Minibinder variants against a DUF892 family protein

The target was a DUF892 family protein from Micrococcaceae, with this sequence: MSTSDATGTPKDHVPQLLDRHELQDYLNHHLLGSRSGVRMFRTAADTWRGTPYEQRFKDLTAQVSEMQDRLIALIDRLGLHRSPLHAMAGLAAAVAGRFNPVNLTRSKTQGMTQVELDILQGALQGQMGMWQALAELATLAPEGGLDRAEMEANHERTRELQDAVRRISDETLGTRFLR

The starting minibinder, which served as the first template, was: SILDELLNVRKELGDTDEKYEEILKGLAAVSDDMRAKFKRFAEEYGQSEEDWEKFFKDFMKAAAKAARTLYKEYGKTKEEIVQIFQGLVNFYLN

Computed backbone of the complex, before any changes:
Amino acid sequence: MSTSDATGTPKDHVPQLLDRHELQDYLNHHLLGSRSGVRMFRTAADTWRGTPYEQRFKDLTAQVSEMQDRLIALIDRLGLHRSPLHAMAGLAAAVAGRFNPVNLTRSKTQGMTQVELDILQGALQGQMGMWQALAELATLAPEGGLDRAEMEANHERTRELQDAVRRISDETLGTRFLR
Amino acid sequence: SILDELLNVRKELGDTDEKYEEILKGLAAVSDDMRAKFKRFAEEYGQSEEDWEKFFKDFMKAAAKAARTLYKEYGKTKEEIVQIFQGLVNFYLN
Repeated sequence: MSTSDATGTPKDHVPQLLDRHELQDYLNHHLLGSRSGVRMFRTAADTWRGTPYEQRFKDLTAQVSEMQDRLIALIDRLGLHRSPLHAMAGLAAAVAGRFNPVNLTRSKTQGMTQVELDILQGALQGQMGMWQALAELATLAPEGGLDRAEMEANHERTRELQDAVRRISDETLGTRFLR
Repeated sequence: SILDELLNVRKELGDTDEKYEEILKGLAAVSDDMRAKFKRFAEEYGQSEEDWEKFFKDFMKAAAKAARTLYKEYGKTKEEIVQIFQGLVNFYLN
């Protein structure tokens, strides 16, 4: 039995390498979801056509699109392949698991606007989770090409977008639930 | 054909249930519409024809496996199962 960690380099000092296949799948899952997110924001702007909120949702749509562009740029910069359609098989498999499919929208129900707002906030929380995970991976695998400060900035930017949706929800609650 | 791919999944699972076969025929019958949405999405993101056709086949095979579970464990009908997967494609790719 030749060696263990008797001397020399501490064993907890060895940098860990990123599993690029798993990272690619993870990022493409979020890329697929972000496109649905942009469409949801665009639809929300249409729903509020003719009100001051139309422009606020157009601005949000542009900013969510910018965050998608940052994700695409990150995938490219890491030398990973953009393959968001790859995620569709996993989504099909998830239908059979213990997760029930999410009821995403019902265009003809009363209260659709509040449900839309809740779903939009949830979508942004999911993207925040991605940026936070990437920030932590930047620390765990410092030679993996992830910049922690950049990931934290993207997380904070996404949080600001969620806050903007929350404020619109708060400002308009009375129109949906009060006389 | 996509139906042949789905029937191969049934064969690999060793499943001889005729109702499951009818469910797979139902999925195949709507597959051209779903395939078109994969193609249009792929064009937007610059994915090659070889890649997106592979991903479509992978999706349909996963759907076939999930459909068996939906049928046998959750009691879903052919129509419900077909609508679930059409809805999934429409939500993410439309």

All structures and binding outcomes described here were computed rather than measured.

The first variant changed binder Val89 to Ile in helix 4, where the valine only grazed target Met88. The replacement was predicted to be harmless, with no gain, and the template was kept. Isoleucine made the same marginal contact, so its extra carbon probably added little buried surface.

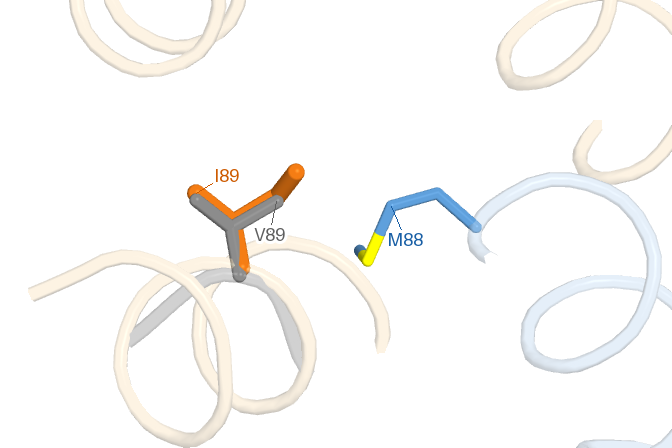
Val89 to Ile beside target Met88, with the old side chain in gray, the new one in orange and target residues in blue. Each close-up shows one of several predicted models, with close polar atoms joined by dashes; the text follows the consensus of the predictions, so the two can differ.

In binder helix 2, Phe41 to Tyr altered a ring that lay against target Leu32, Arg35, Pro84 and Leu85. The prediction was neutral, and the variant was set aside. Tyrosine kept all four neighbors, and its hydroxyl apparently offered nothing useful. Elsewhere, binder Gln47 lost its packing with target Leu85, as did binder Phe91 with target Ser36.

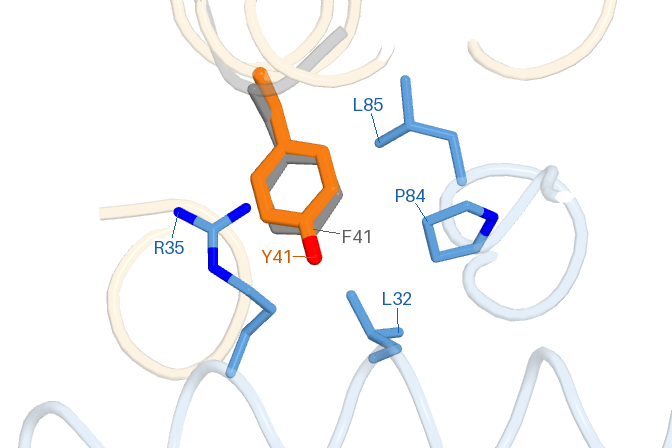
Phe41 to Tyr with target Leu32, Arg35, Pro84 and Leu85.

Ala63 to Ile and Ala66 to Phe were made together in binder helix 3. Ala63 had brushed target Ala92, while Ala66 rested on target Ala96. The pair was predicted to be very harmful and was dropped. The variant could not be placed on the target with confidence. Crowding by a larger side chain was a possible cause, but this variant could not show which replacement was responsible.

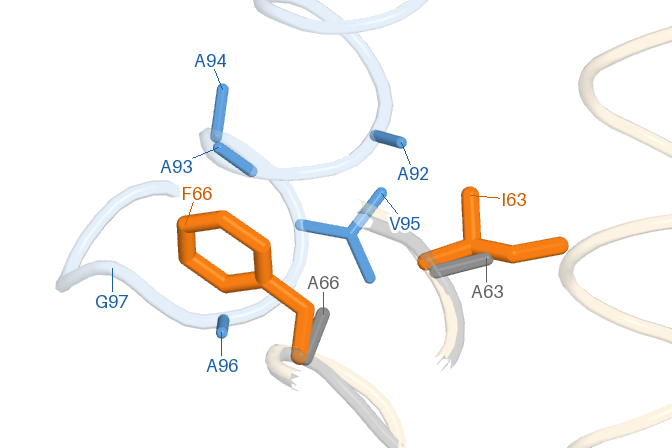
Ala63 to Ile and Ala66 to Phe, laid onto the template's pose, with target residues Ala92 through Gly97.

Tyr45 to Phe removed a hydroxyl from binder helix 2. The tyrosine had packed against target Leu31, Arg35 and Pro84 and formed a hydrogen bond with target Gln68. This replacement was predicted to be helpful, and the variant became the template. Phenylalanine retained the packing without the hydrogen bond, suggesting that the ring was the useful part. The contacts did not explain the gain itself.

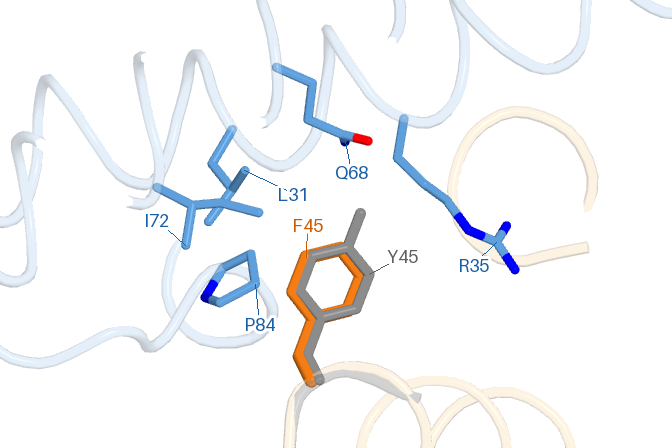
Tyr45 to Phe among target Leu31, Arg35, Gln68, Ile72 and Pro84.

Binder Phe38, which sat in helix 2 against target Leu85 and Met88, was changed to Asn. The predicted harm was large, so Phe38 stayed. No reliable model of the complex emerged. A small polar amide was probably a poor substitute for a ring covering two hydrophobic side chains.

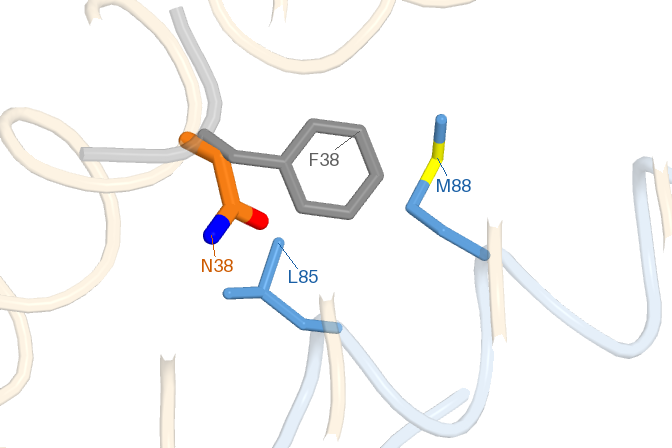
Phe38 to Asn beside target Leu85 and Met88.

Glu44 to Trp replaced a residue of binder helix 2 that formed a salt bridge with target Arg35. It was predicted to be strongly harmful and was not carried forward. The binder's placement became uncertain, leaving no new contacts to interpret. Loss of the charge pair, the bulk of the indole, or both could have been responsible.

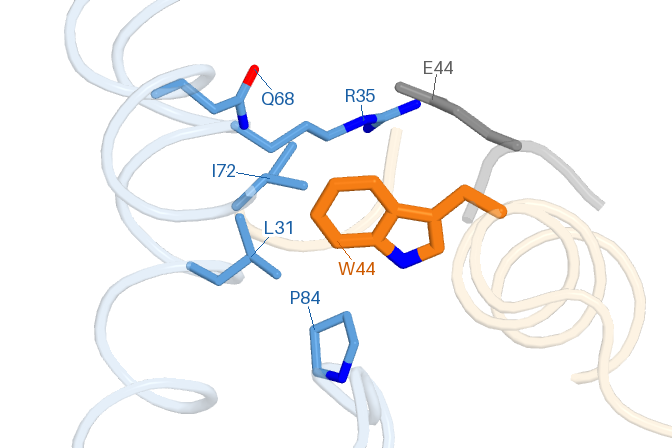
Glu44 to Trp, laid onto the template's pose, with target Leu31, Arg35, Gln68, Ile72 and Pro84.

The next variant combined Phe55 to Asp and Tyr74 to Lys in binder helix 3. Phe55 had lain against target Ser83, Leu85 and His86, whereas Tyr74 only skimmed target Ala96 and Arg98. Together the replacements were predicted to be helpful, and both entered the template. Asp55 packed against target Leu85 and His86 and formed hydrogen bonds with both the backbone and side chain of that histidine. Lys74 lightly touched target Val95 through Arg98. A hydrogen bond acceptor may have suited the polar groups around target His86 better than a ring did, although neither replacement was tested alone.

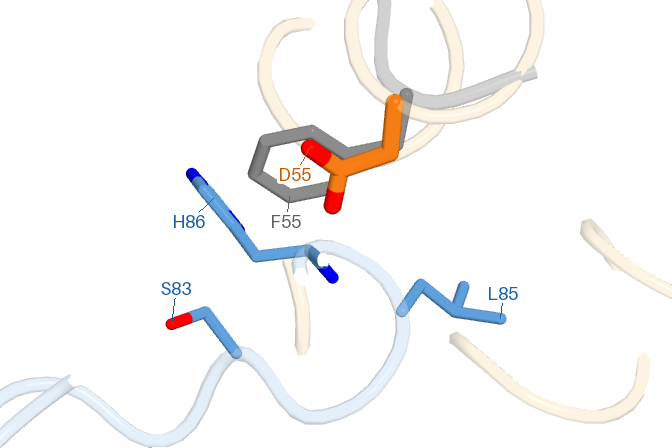
Phe55 to Asp with target Ser83, Leu85 and His86.

Phe59 to Asp in binder helix 3 was paired with Tyr92 to Met in helix 4. The phenylalanine had covered target Met88, Ala89 and Ala92, and the tyrosine had met target Leu32, Met88 and Leu91. Predicted to be very harmful, the combination was discarded. It yielded no trustworthy bound arrangement. Placing a carboxylate on a nonpolar surface could have been costly, as could removing two rings around target Met88, and the effects could not be separated.

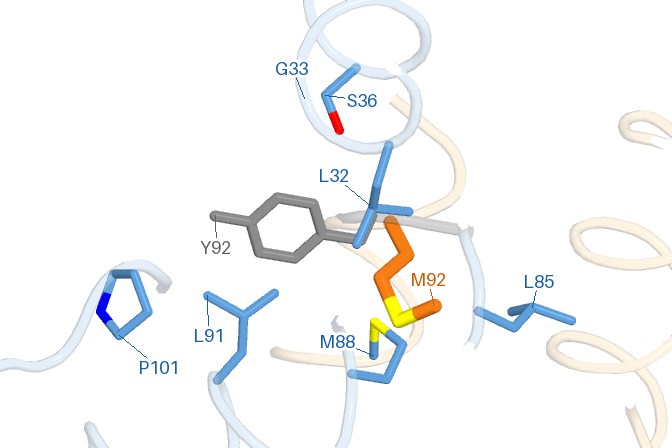
Tyr92 to Met, laid onto the template's pose, with target residues including Leu32, Met88 and Leu91.

At the binder's C terminus, Asn94 to Ala changed a loop residue whose backbone formed a hydrogen bond with target Arg35. The replacement was predicted to be harmless, and the template stood. Alanine made backbone hydrogen bonds to target Arg35 and Arg39. Because these bonds used the main chain, the side chain probably mattered little.

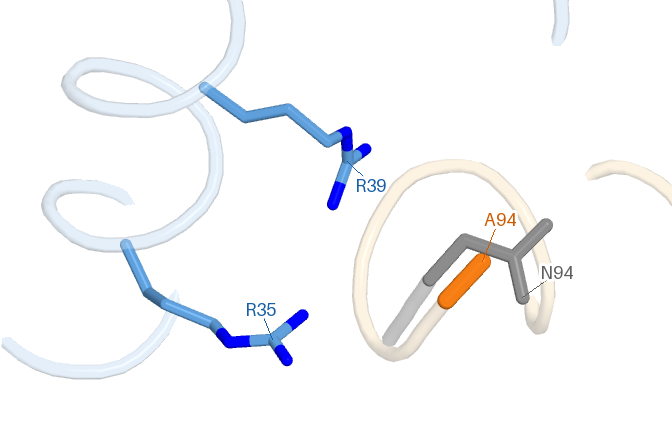
Asn94 to Ala near target Arg35 and Arg39.

Phe41 to Val shortened the binder helix 2 residue that contacted target Leu32, Arg35, Pro84 and Leu85. The predicted effect was helpful, making this variant the template. Valine kept only target Arg35 and Leu85 as partners, while binder Leu70 shifted from target Val95 to Ala96. A smaller nonpolar side chain may have let the helices settle differently, though the contacts alone did not account for the improvement.

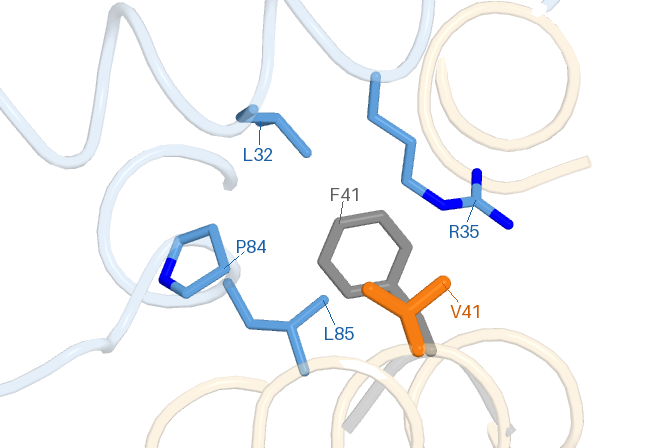
Phe41 to Val with target Leu32, Arg35, Pro84 and Leu85.

In binder helix 3, Asp55 to Gln replaced the acid that touched target Leu85 and was hydrogen bonded to target His86. The prediction showed no real change, so Asp55 was retained. Glutamine still packed against both residues but formed its hydrogen bond with target Ser83, as binder Gln47 now did too. Binder Phe45 lost a contact with target Ile72. One set of polar contacts apparently substituted for another, with no need for a negative charge.

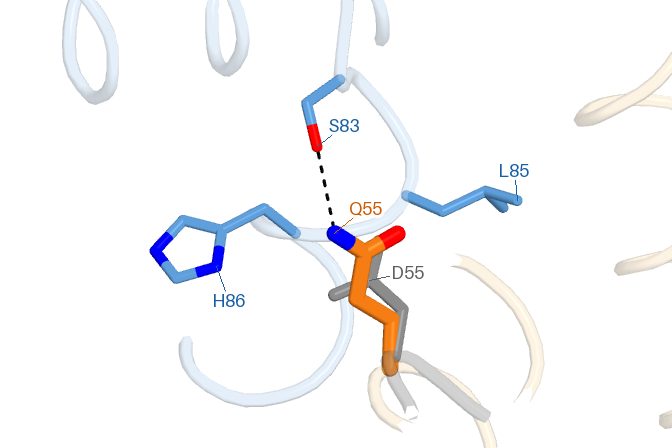
Asp55 to Gln beside target Ser83, Leu85 and His86.

Val41 to Lys in binder helix 2 came together with Leu93 to Gly in helix 4. Val41 had touched target Arg35 and Leu85, while Leu93 packed against target Leu85 and Met88 and bonded to target Arg35 through its backbone. This variant was predicted to be severely harmful and was rejected. Lysine kept the valine's neighbors but brought a positive charge close to target Arg35, and glycine made no lasting contact. Binder Glu44, Phe45 and Phe59 each lost some packing, although binder Phe45 and Tyr92 gained contacts with target Arg82 and Ser36, respectively. Charge repulsion, lost hydrophobic cover and a helix loosened by glycine were all plausible contributors.

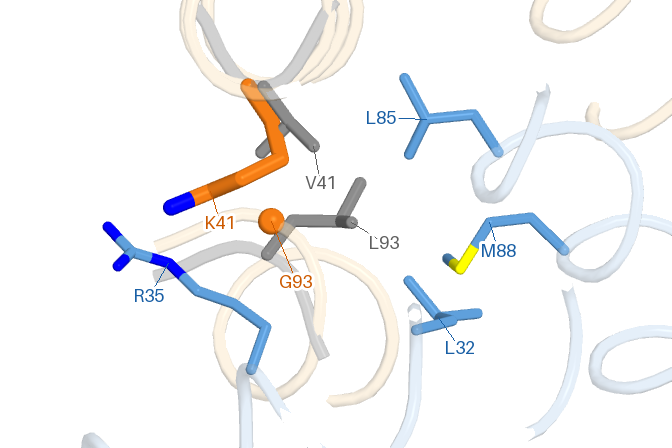
Val41 to Lys and Leu93 to Gly with target Leu32, Arg35, Leu85 and Met88.

Phe45 to Tyr restored the hydroxyl on the binder helix 2 ring, which by then lay against target Leu31, Arg35, Ile72 and Pro84. In this template the replacement was predicted to be harmless, and Phe45 remained. Tyrosine held those contacts and regained the hydrogen bond to target Gln68. That bond brought no evident advantage in either comparison, and the earlier preference for phenylalanine may have depended on the surrounding sequence.

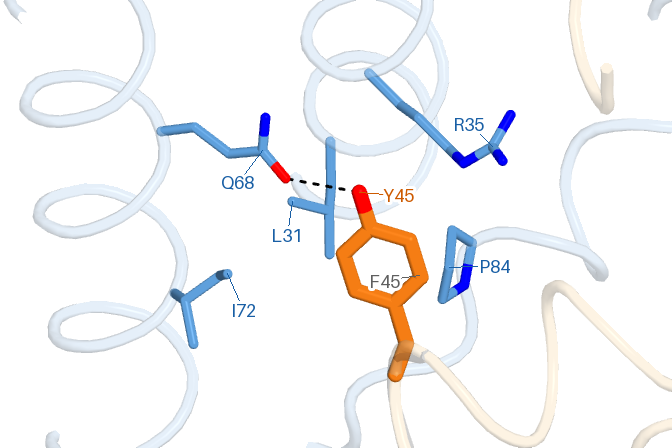
Phe45 to Tyr among target Leu31, Arg35, Gln68, Ile72 and Pro84.

Ala66 to Trp enlarged a residue of binder helix 3 that now made only glancing contact with target Ala92, Ala93 and Ala96. Its predicted effect was neutral, and it was not adopted. The indole lay on target Ala93 and Ala96, but binder Phe59, Thr69 and Phe85 lost contact with target Ala89, Ala96 and Val95, respectively. Gains and losses may have cancelled. This tolerance of bulk suggested that the earlier harm in the Ala63 and Ala66 variant came from Ile63 or the combination, though both the ring and the template differed.

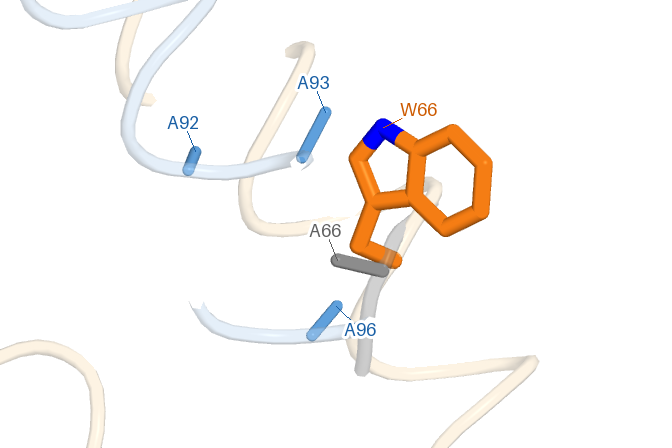
Ala66 to Trp with target Ala92, Ala93 and Ala96.

Asn94 to Asp put an acidic side chain at the binder's terminus, where the asparagine now leaned on target Arg39 and made backbone hydrogen bonds to target Arg35 and Arg39. It was predicted to be neither helpful nor harmful, leaving the template unchanged. Aspartate kept only the backbone bond to target Arg35. It formed no salt bridge, which may explain why the complementary charge added nothing.

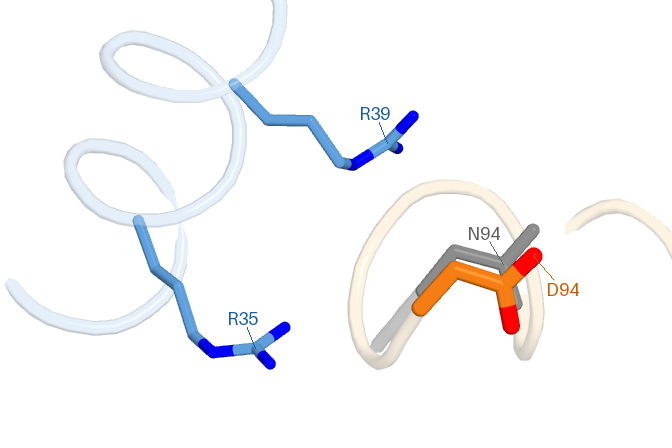
Asn94 to Asp near target Arg35 and Arg39.

Asn94 to Glu placed a longer acid at the same binder position, again replacing the residue bonded to target Arg35 and Arg39. This too was predicted to be harmless, and Asn94 stayed. Glutamate preserved both backbone hydrogen bonds without forming a salt bridge, supporting the view that this position worked mainly through its main chain.

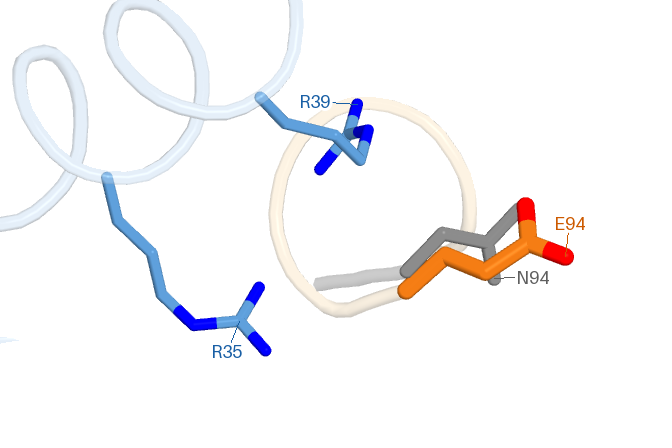
Asn94 to Glu near target Arg35 and Arg39.

Phe59 to Asn removed the binder helix 3 ring that covered target Met88, Ala89 and Ala92. The replacement came out as harmless in the prediction and was not taken up. Asparagine contacted only target Met88, which also gained packing from binder Leu88, perhaps in compensation. The ring thus seemed dispensable here, so the earlier harm from Phe59 to Asp with Tyr92 to Met more likely involved the charge, the loss of the tyrosine, or the combination.

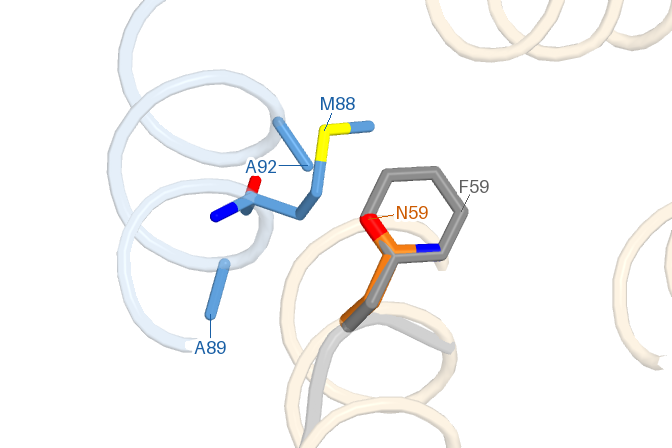
Phe59 to Asn with target Met88, Ala89 and Ala92.

Gln47 to Met changed the binder loop between helices 2 and 3. The glutamine had packed against target Ser83, Pro84 and Leu85 and formed a hydrogen bond with that leucine's backbone. No appreciable change was predicted, and the template was kept. Methionine touched target Ser83 and Leu85 without the hydrogen bond, and binder Leu70 regained target Val95. Nonpolar packing may have made up for the missing bond.

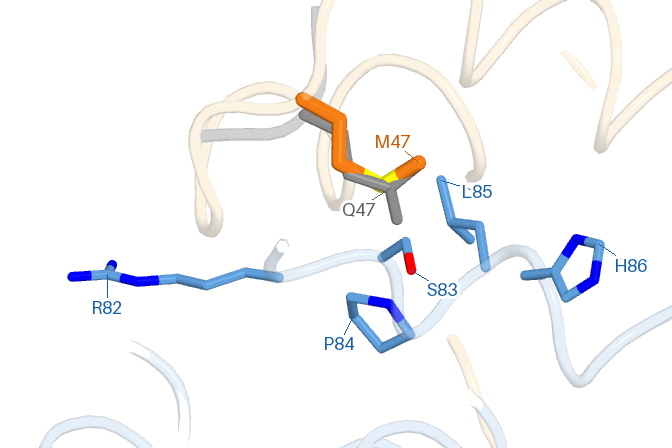
Gln47 to Met alongside target residues Arg82 through His86.

The best design carried Phe41 to Val, Tyr45 to Phe, Phe55 to Asp and Tyr74 to Lys, a set predicted to be very helpful relative to the start. Its interface was modelled with confidence, and its sequence was: SILDELLNVRKELGDTDEKYEEILKGLAAVSDDMRAKFKRVAEEFGQSEEDWEKDFKDFMKAAAKAARTLYKEKGKTKEEIVQIFQGLVNFYLN

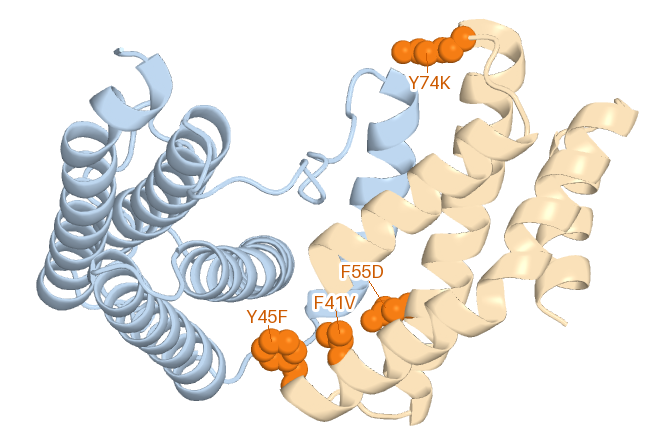
The whole final complex, with the target in pale blue, the binder in pale orange and the side chains that differ from the start as orange spheres.

Overall, the predictions favored hydrophobic cover for the target helix running from Leu85 to Ala96. Binder Phe38 and Leu93 covered target Leu85 and Met88, binder Tyr92 spanned target Leu32, Met88 and Leu91, and the untested binder Phe85 and Leu88 met target Ala92 and Val95. The case for a large nonpolar side chain was clearest at binder position 38, since Tyr92 and Leu93 were changed only in paired replacements. Around target Arg35, the predictions favored a binder with an acid at position 44, a compact nonpolar residue at 41 and an aromatic ring at 45, with no need for its hydroxyl.

Near target Ser83 and His86, Asp and Gln served about equally at binder position 55, pointing to a side chain able to form hydrogen bonds. Binder Lys74 bonded to the backbone of target Ala96 and Gly97 in the final model, though its own contribution was never isolated. Binder positions 47, 59, 66, 89 and 94 tolerated the single replacements tried without predicted gain. The predictions argued against a small polar residue at binder position 38 and against trading the Glu44 salt bridge for a bulky ring. With less certainty about the individual causes, they also disfavored enlarging binder positions 63 and 66 together, combining an acid at 59 with loss of the ring at 92, and placing a positive charge beside target Arg35 while stripping the side chain from binder Leu93.